# A minibinder for a Flavobacteriia single-stranded DNA-binding protein

The starting design is a 90-residue helical minibinder that lies across the strands of its target, a single-stranded DNA-binding protein from Flavobacteriia. All structures and binding outcomes here come from computation, not from experiment.

Target sequence: MNHVNLIGKVSSAPTFTQLNDGRKIAKFSMSTKEIYLDAEGKTKTRNNWHLLTAWGRWIKVLEELGQVGSEMAIEGKLVSRFYNSNGQKKYVSEVEVNDIILM

Starting binder sequence: NRVLADLFRGLDEGDEAAQQAALILLSFMDDGMSPKDAASTAIRMISSNIKMADDPDERESFKRVRGDYGALARDPALLNEYVRRLRANQ

Predicted starting complex, target first:
Amino acid sequence: MNHVNLIGKVSSAPTFTQLNDGRKIAKFSMSTKEIYLDAEGKTKTRNNWHLLTAWGRWIKVLEELGQVGSEMAIEGKLVSRFYNSNGQKKYVSEVEVNDIILM
Amino acid sequence: NRVLADLFRGLDEGDEAAQQAALILLSFMDDGMSPKDAASTAIRMISSNIKMADDPDERESFKRVRGDYGALARDPALLNEYVRRLRANQ
Repeated sequence: MNHVNLIGKVSSAPTFTQLNDGRKIAKFSMSTKEIYLDAEGKTKTRNNWHLLTAWGRWIKVLEELGQVGSEMAIEGKLVSRFYNSNGQKKYVSEVEVNDIILM
Repeated sequence: NRVLADLFRGLDEGDEAAQQAALILLSFMDDGMSPKDAASTAIRMISSNIKMADDPDERESFKRVRGDYGALARDPALLNEYVRRLRANQ
């Protein structure tokens, strides 16, 4: 099973690209907030960043409602990408969107 | 080549700004965007992240990487070398 749920805010506006097969895709980023306790028991927050790709029925939704700061719930799956740095493969993840709920 | 050295140092050390920029660059290039346009897109997306960041140290890291990507966007040979090294199995 490969399933991800994210709740957060759009952190960069969608970029739309026309693929060679005629499909249009959108890529945007999303920030999710994590609340945790530090070693002294004090409440801390940090933001996690995610790159997302969507297509189909989501294109119009993102064109109209995908502004920076928009709150969304995302259902999707992880897609791994790698790059090389000084002879080592490094892996990063992005999210392929299946469903969007605007909040 | 100080720009490439800085970017690869960040990637090796797990610097979030360097990693985000590299992911954006490669992801858009895989969709067929030119290296220059993908680098410009990375600059735009990182600039948006700078505006949303609360941590001053995080903002400075993103600004530094944004400056590096600006240099890549102005120098096609340098950008092409960066991409070549990112995709190499060395």

Binder helix 2 runs through the middle of the interface. Its Q20, L23 and I24 rest against target W49, while S27, D30 and D31 meet the charged target residues K27, R81 and E94. On one flank, binder helix 3 covers target S11 and S12. On the other, helices 1 and 5 and the binder's tail hold the target segment around Y83 to N86.

Each variant is built on, and compared with, the best design so far, called the parent.

## F8V

The predicted effect of F8V on binding is neutral. In binder helix 1, F8 lies against target S85, whereas the smaller valine only grazes S85 and N86. A backbone hydrogen bond between binder D12 and target K90 disappears, and one forms between binder R85 and target N84. The ring seems to add little at this polar edge. The parent keeps F8.

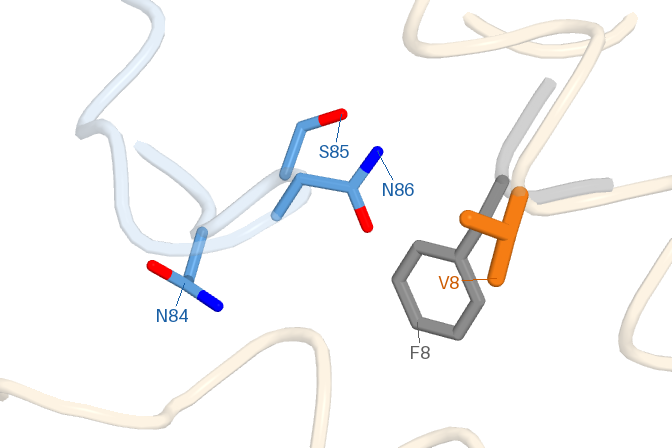
F8V beside target N84, S85 and N86, with the old side chain in gray, the new one in orange and target residues in blue. The close-ups each come from a single predicted structure, whose polar contacts are dashed; the text counts only contacts that most of the models share.

## L23S

After L23S, the binder is predicted to match the parent in affinity. Binder L23, in helix 2, touches target W49, L51, R81 and V92, and serine reaches only V92. Binder Q19 also loses its hydrogen bond to target Y83, while binder M52 picks up target K9. Shedding so much contact at no apparent cost suggests that this site does not depend on a hydrophobic side chain. The mutation is not carried forward.

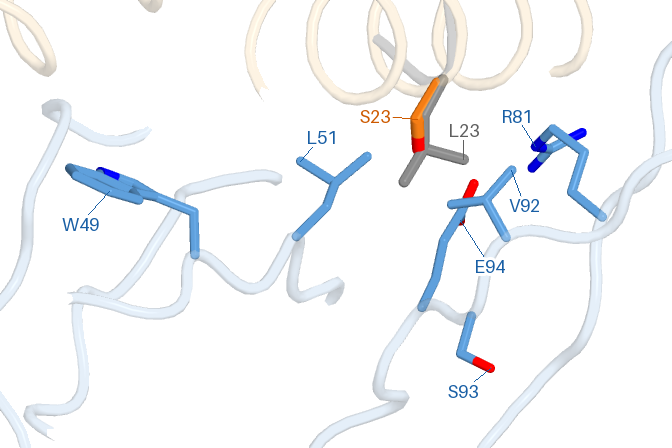
L23S among target W49, L51, R81, V92, S93 and E94.

## L23E

With L23E, the modelled binder holds the target about as tightly as the parent does. Glutamate keeps leucine's contacts with target L51 and V92, gives up W49 and R81, and brings its negative charge close to target E94. The bond from binder Q19 to target Y83 is again lost. The site appears to tolerate a flexible polar side chain, even beside a like charge. The parent is unchanged.

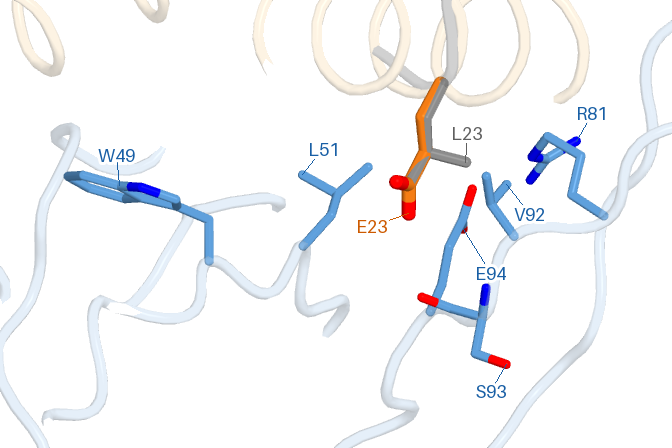
L23E with target W49, L51, R81, V92, S93 and E94.

## F8T

The F8T variant probably binds about as well as the parent, according to the model. Threonine makes no lasting contact with the target, so the ring's contact with S85 goes unreplaced. Binder D12 trades its backbone hydrogen bond with target K90 for one with S85, and binder R85 gains one with target N84. Together with F8V, this marks position 8 as forgiving. F8 stays.

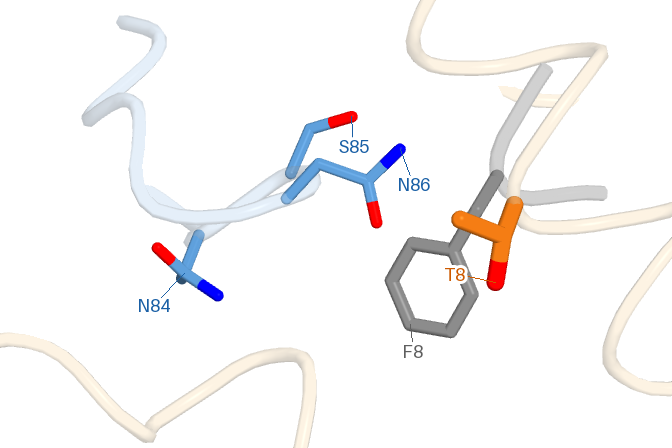
F8T next to target N84, S85 and N86.

## L23F

The predicted effect of L23F is strongly detrimental. Phenylalanine keeps all of leucine's partners and adds target S93 and E94. Binder L26 also gains contact with target Y83, though binder D12 loses its backbone bond to target K90. Touching more residues need not mean fitting better: a rigid ring may be too bulky here, or poorly suited to the charged R81 and E94. The variant is dropped.

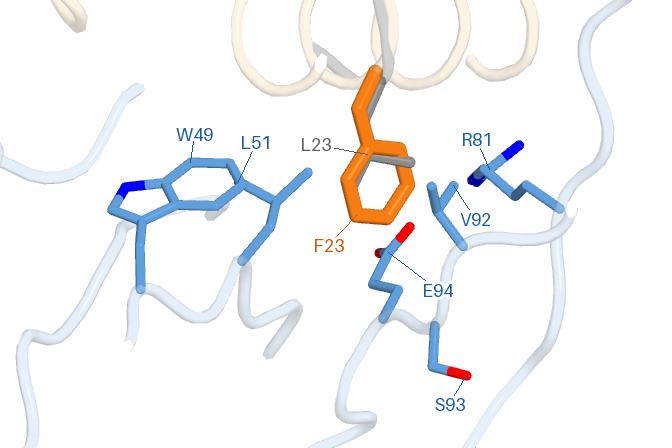
L23F against target W49, L51, R81, V92, S93 and E94.

## S27K

After S27K, the binder shows a large predicted loss in affinity. In the parent, this helix 2 serine hydrogen-bonds to both target K27 and target E94. The variant cannot be placed reliably on the target, so its contacts are unknown. A plausible explanation is that lysine is too long for the space and brings positive charge toward target K27 and R81. The parent retains S27.

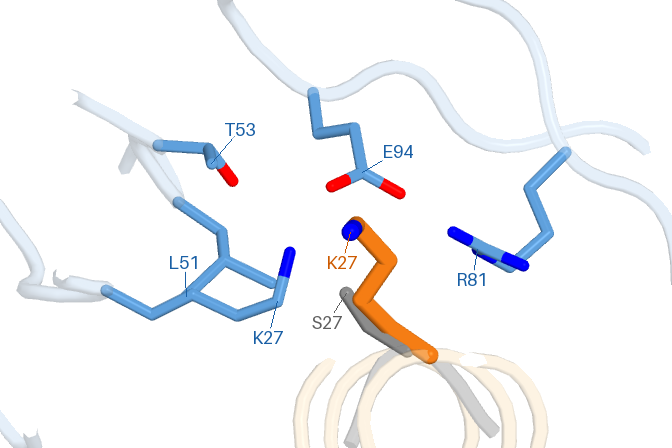
S27K laid onto the parent's pose, with target K27, L51, T53, R81 and E94.

## L23N

With L23N, the binder is predicted to hold the target more tightly than the parent does. Asparagine gives up leucine's contacts with target W49 and L51 but stays against V92, and it hydrogen-bonds to target R81 and the backbone of S93. Nearby, binder I24 now touches target L51, binder L26 touches R81, and binder N49 touches W49. The bond from binder Q19 to target Y83 is lost.

Asparagine is close to leucine in size, but its amide can both donate and accept hydrogen bonds. Since serine and glutamate bring no predicted gain, the benefit probably comes from this particular reach and geometry, not from polarity alone. L23N becomes the parent.

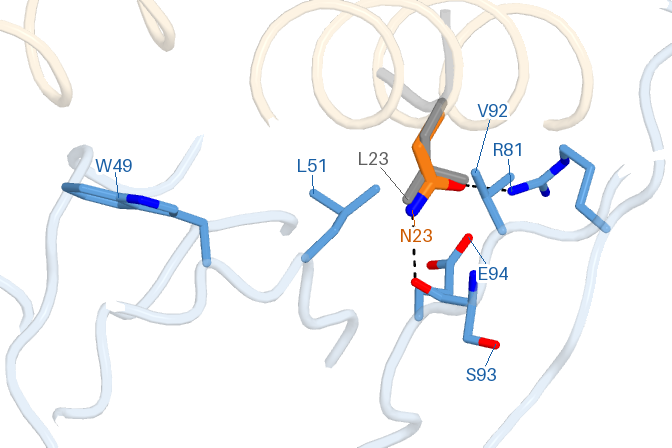
L23N among target W49, L51, R81, V92, S93 and E94.

## E16Y + Q19S + S27Y + F62Y

The E16Y + Q19S + S27Y + F62Y variant probably binds far worse, by the model's estimate. In the parent, binder E16 (helix 2) and F62 (helix 4) both touch target W49, and E16 also bonds to its backbone. Binder Q19 only brushes target Y83 and V92, while S27 bridges target K27 and E94.

No trustworthy bound structure emerges. S27Y is a suspect because, like S27K, it puts a large side chain in a serine's place, but it cannot be separated from the other mutations. None is kept.

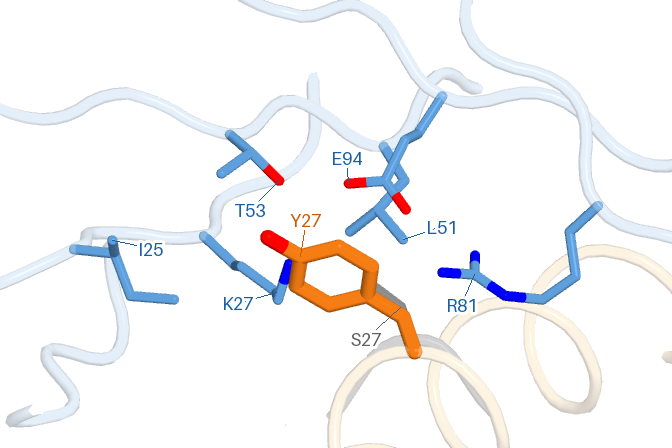
S27Y laid onto the parent's pose, with target I25, K27, L51, T53, R81 and E94.

## D31I + R44L + S48L + A88Q

The computed effect of D31I + R44L + S48L + A88Q is strongly detrimental. In the parent, binder D31 in helix 2 forms a salt bridge with target K27 and touches L19 and I25. In helix 3, R44 hydrogen-bonds to target T15, and S48 to the backbone of target S11. Binder A88, in the tail, rests on target N84.

The variant's position on the target is uncertain. Isoleucine and leucine side chains cannot form those polar bonds, which may explain the result, though the blame cannot be divided. The parent stands.

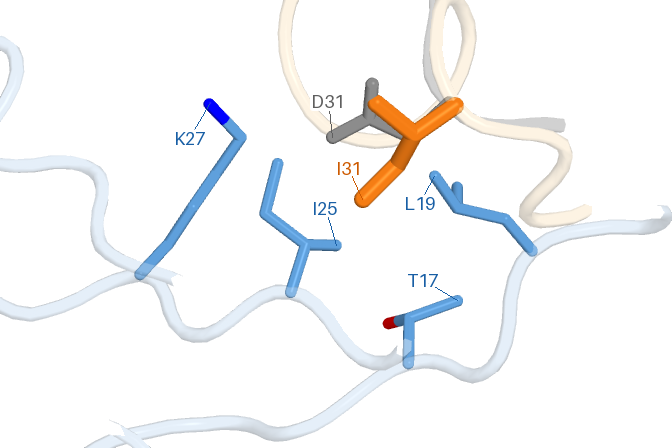
D31I near target T17, L19, I25 and K27.

## E58Q

After E58Q, predicted affinity is on a par with the parent's. Binder E58, in helix 4, touches and hydrogen-bonds to target W49. Glutamine still touches W49, adds target R46, and bonds to the backbone of N47 instead. Binder Q19 regains its bond to target Y83, and binder M52 leaves target K9 while gaining a backbone bond with N47. The negative charge at position 58 looks dispensable, but the mutation is not adopted.

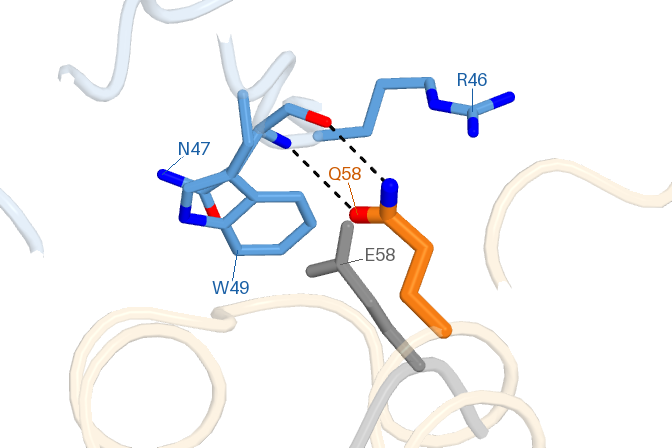
E58Q with target R46, N47 and W49.

## E16I + L26E + D31Y + D54Q

With E16I + L26E + D31Y + D54Q, the binder is expected to hold the target far more loosely than the parent does. The mutations remove the acids behind the salt bridges from binder D31 to target K27 and from binder loop residue D54 to target K33. They also replace binder E16, which bonds to the backbone of target W49, and L26, which lies against target R81.

The model finds no dependable binding mode. Losing partners for the target's lysines is a reasonable explanation, although no mutation here is tested alone. The set is discarded.

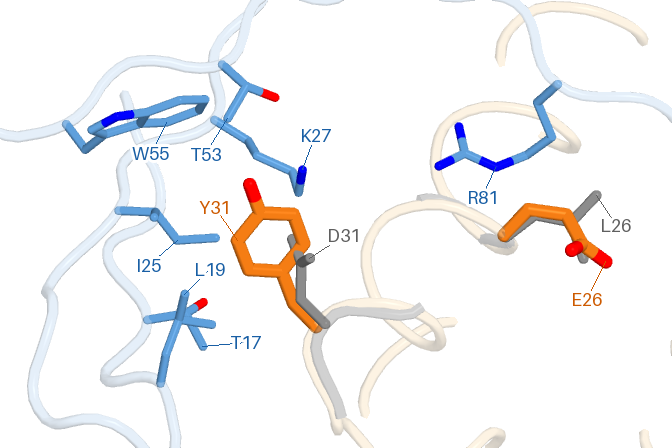
D31Y and L26E laid onto the parent's pose, with target T17, L19, I25, K27, T53, W55 and R81.

## N23Y

The model indicates that N23Y probably binds far worse than the parent. Tyrosine keeps only the contact with target V92, losing asparagine's hydrogen bonds to R81 and S93. Binder I24 comes away from target L51 and binder L26 from R81, and new backbone bonds from binder L86 and A88 to target N84 evidently do not compensate. Alongside L23F, this suggests that an aromatic ring fits poorly at position 23. N23 remains.

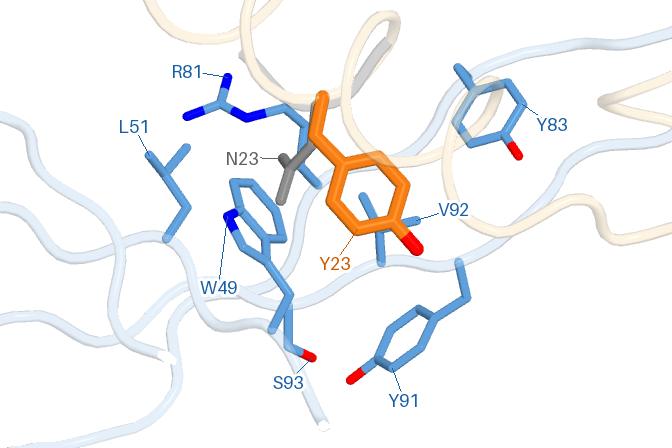
N23Y with target W49, L51, R81, Y83, Y91, V92 and S93.

## E16P + Q20E + F62A + L86S

The predicted effect of E16P + Q20E + F62A + L86S is strongly detrimental. Binder E16, Q20 and F62 all touch target W49 in the parent, and E16 and Q20 bond to its backbone. Proline and alanine make no persistent target contact, and E20 only skims that strand. In helix 5, S86 keeps the backbone pairing with target N84 but loses leucine's contact with Y83.

Uncovering the target's W49 and Y83 rings is a likely cause, and proline may also disturb helix 2. The individual contributions are unresolved, and the parent is retained.

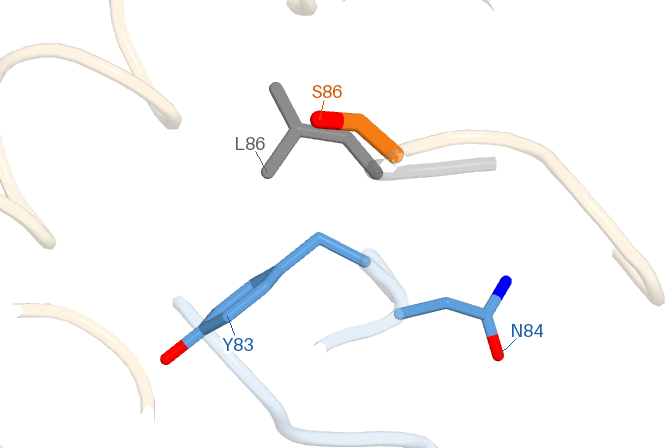
L86S beside target Y83 and N84.

## A22V + N49F + E60A + A77S

After A22V + N49F + E60A + A77S, the binder shows a predicted gain in affinity over the parent. In helix 2, V22 reaches target Y83, where alanine had no consistent contact. In helix 3, F49 gives up asparagine's hydrogen bonds to target S11 and S29 and instead lies against both, as well as target W49. Binder positions 60 (helix 4) and 77 (helix 5) have no stable target contact before or after.

Binder R44 gains a bond to the backbone of target A13, and A88 gains a backbone bond with target N84, while binder M45 and M52 leave target F28 and K9, respectively. More nonpolar cover for Y83 and W49 plausibly explains the gain, but no single mutation can be credited. All four enter the new parent.

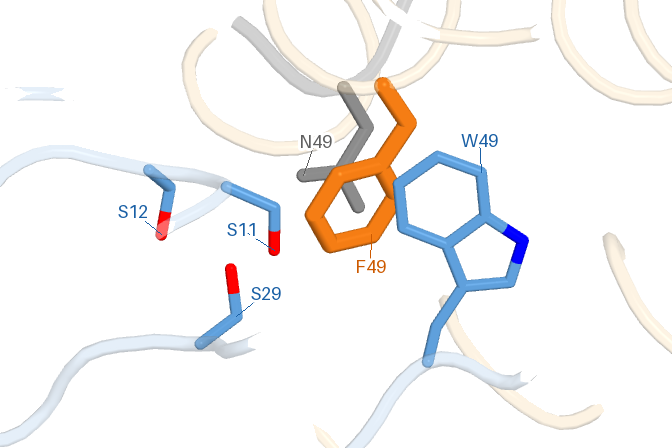
N49F among target S11, S12, S29 and W49.

## D12N + M45L + D54E + E58Q

With D12N + M45L + D54E + E58Q, the modelled binder holds the target more loosely than the parent does. In helix 1, N12 keeps aspartate's hydrogen bond to target S85 but loses the bonds with N86 and K90. Binder L45 still touches target S12, E54 preserves the salt bridge with target K33, and Q58 shifts its bond from target W49 to the backbone of N47.

Although binder E16 gains a salt bridge with target R46, binder N23 loses its bond to R81, S48 loses contact with S12, and M52 leaves W49. Small shifts across the interface may add up. E58Q alone was neutral on the previous parent, which points tentatively to the other mutations or their combination. None is carried forward.

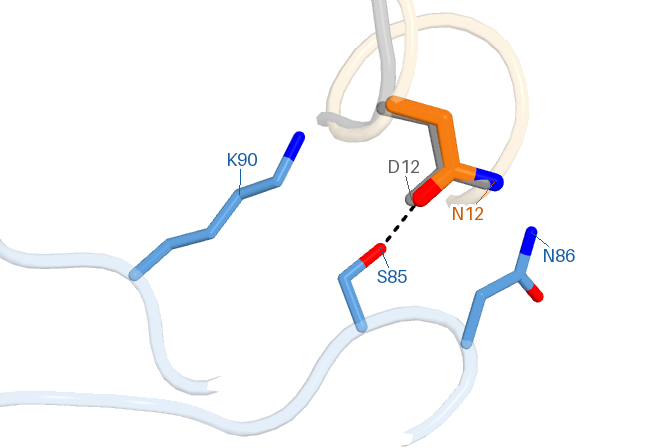
D12N with target S85, N86 and K90.

## L11E + D12Q + S48E + E58M

The L11E + D12Q + S48E + E58M variant probably binds worse than the parent, going by the prediction. In helix 1, E11 stays against target Y83 and adds a hydrogen bond to S85. Binder Q12 bonds to the S85 backbone and touches target Q88, but loses N86 and K90. Binder E48 bonds to the backbone of target A13 instead of S11, and M58 touches target W49 without a hydrogen bond.

Binder F8 and L26 gain contacts, while binder D54 loses its salt bridge with target K33 and M52 again leaves W49. These mixed changes identify no single cause. The parent is kept.

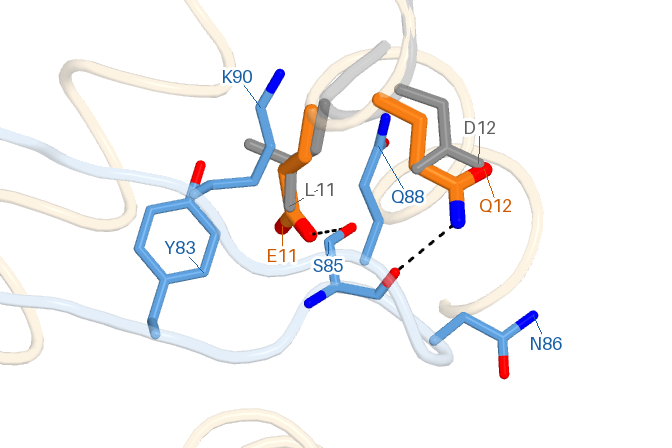
D12Q and L11E near target Y83, S85, N86, Q88 and K90.

## D12E

The computed effect of D12E is neutral. The longer acid loses the hydrogen bonds to target S85 and N86, leaving only the backbone bond with K90. Binder R44 also loses its bonds to target A13 and T15. These edge interactions therefore seem expendable, which cautions against blaming position 12 for the previous two results. D12 stays.

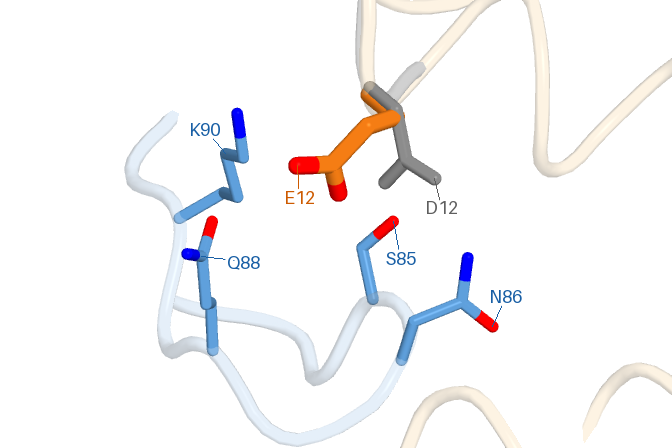
D12E with target S85, N86, Q88 and K90.

## L86I

After L86I, the binder is expected to equal the parent in affinity. In helix 5, isoleucine preserves the backbone pairing with target N84 but loses leucine's contact with Y83, while binder Q19 gains a hydrogen bond to Y83. That leucine contact appears replaceable, so its loss alone may not explain the result of the set containing L86S. The parent is unchanged.

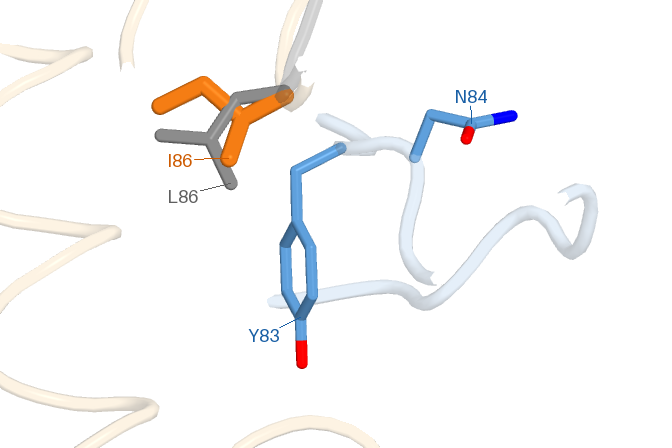
L86I beside target Y83 and N84.

## The final design

The best design overall is the starting binder with A22V + L23N + N49F + E60A + A77S. It is predicted to bind far better than the start, and its interface is modelled with confidence.

Final binder sequence: NRVLADLFRGLDEGDEAAQQAVNILLSFMDDGMSPKDAASTAIRMISSFIKMADDPDERASFKRVRGDYGALARDPSLLNEYVRRLRANQ

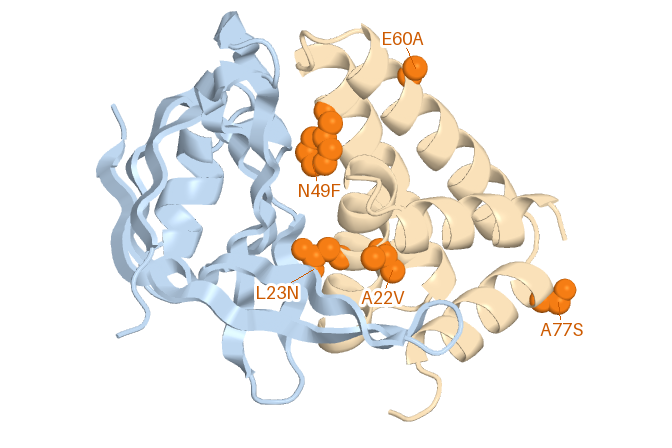
The final complex, with the target in pale blue, the binder in pale orange and side chains that differ from the start as orange spheres.

## What the target wants from a binder

The predictions favor compact polar side chains at the center of helix 2. Asparagine at binder position 23, bonding to target R81 and the S93 backbone, is the only individually demonstrated gain in the model. Serine at 27 suits the gap between target K27 and E94. Aromatic rings at 23 and lysine at 27 are the clearest things to avoid.

Around that center, the predictions favor keeping the target's aromatic residues covered: W49 by binder Q20, F49, M52, E58 and F62, and Y83 by binder L11 and V22. They also favor acids facing the target's basic residues, with binder D30 at R81, D31 at K27 and D54 at K33, and a small hydrogen-bonding residue at binder position 48. This evidence comes from modelled contacts and combined mutations, so it is less specific.

The edges allow more freedom. Valine or threonine at binder position 8, glutamate at 12, glutamine at 58 and isoleucine at 86 each leave predicted binding about the same. Throughout, the predictions favor a side chain whose size and bonding groups match its site over one that simply touches more of the target.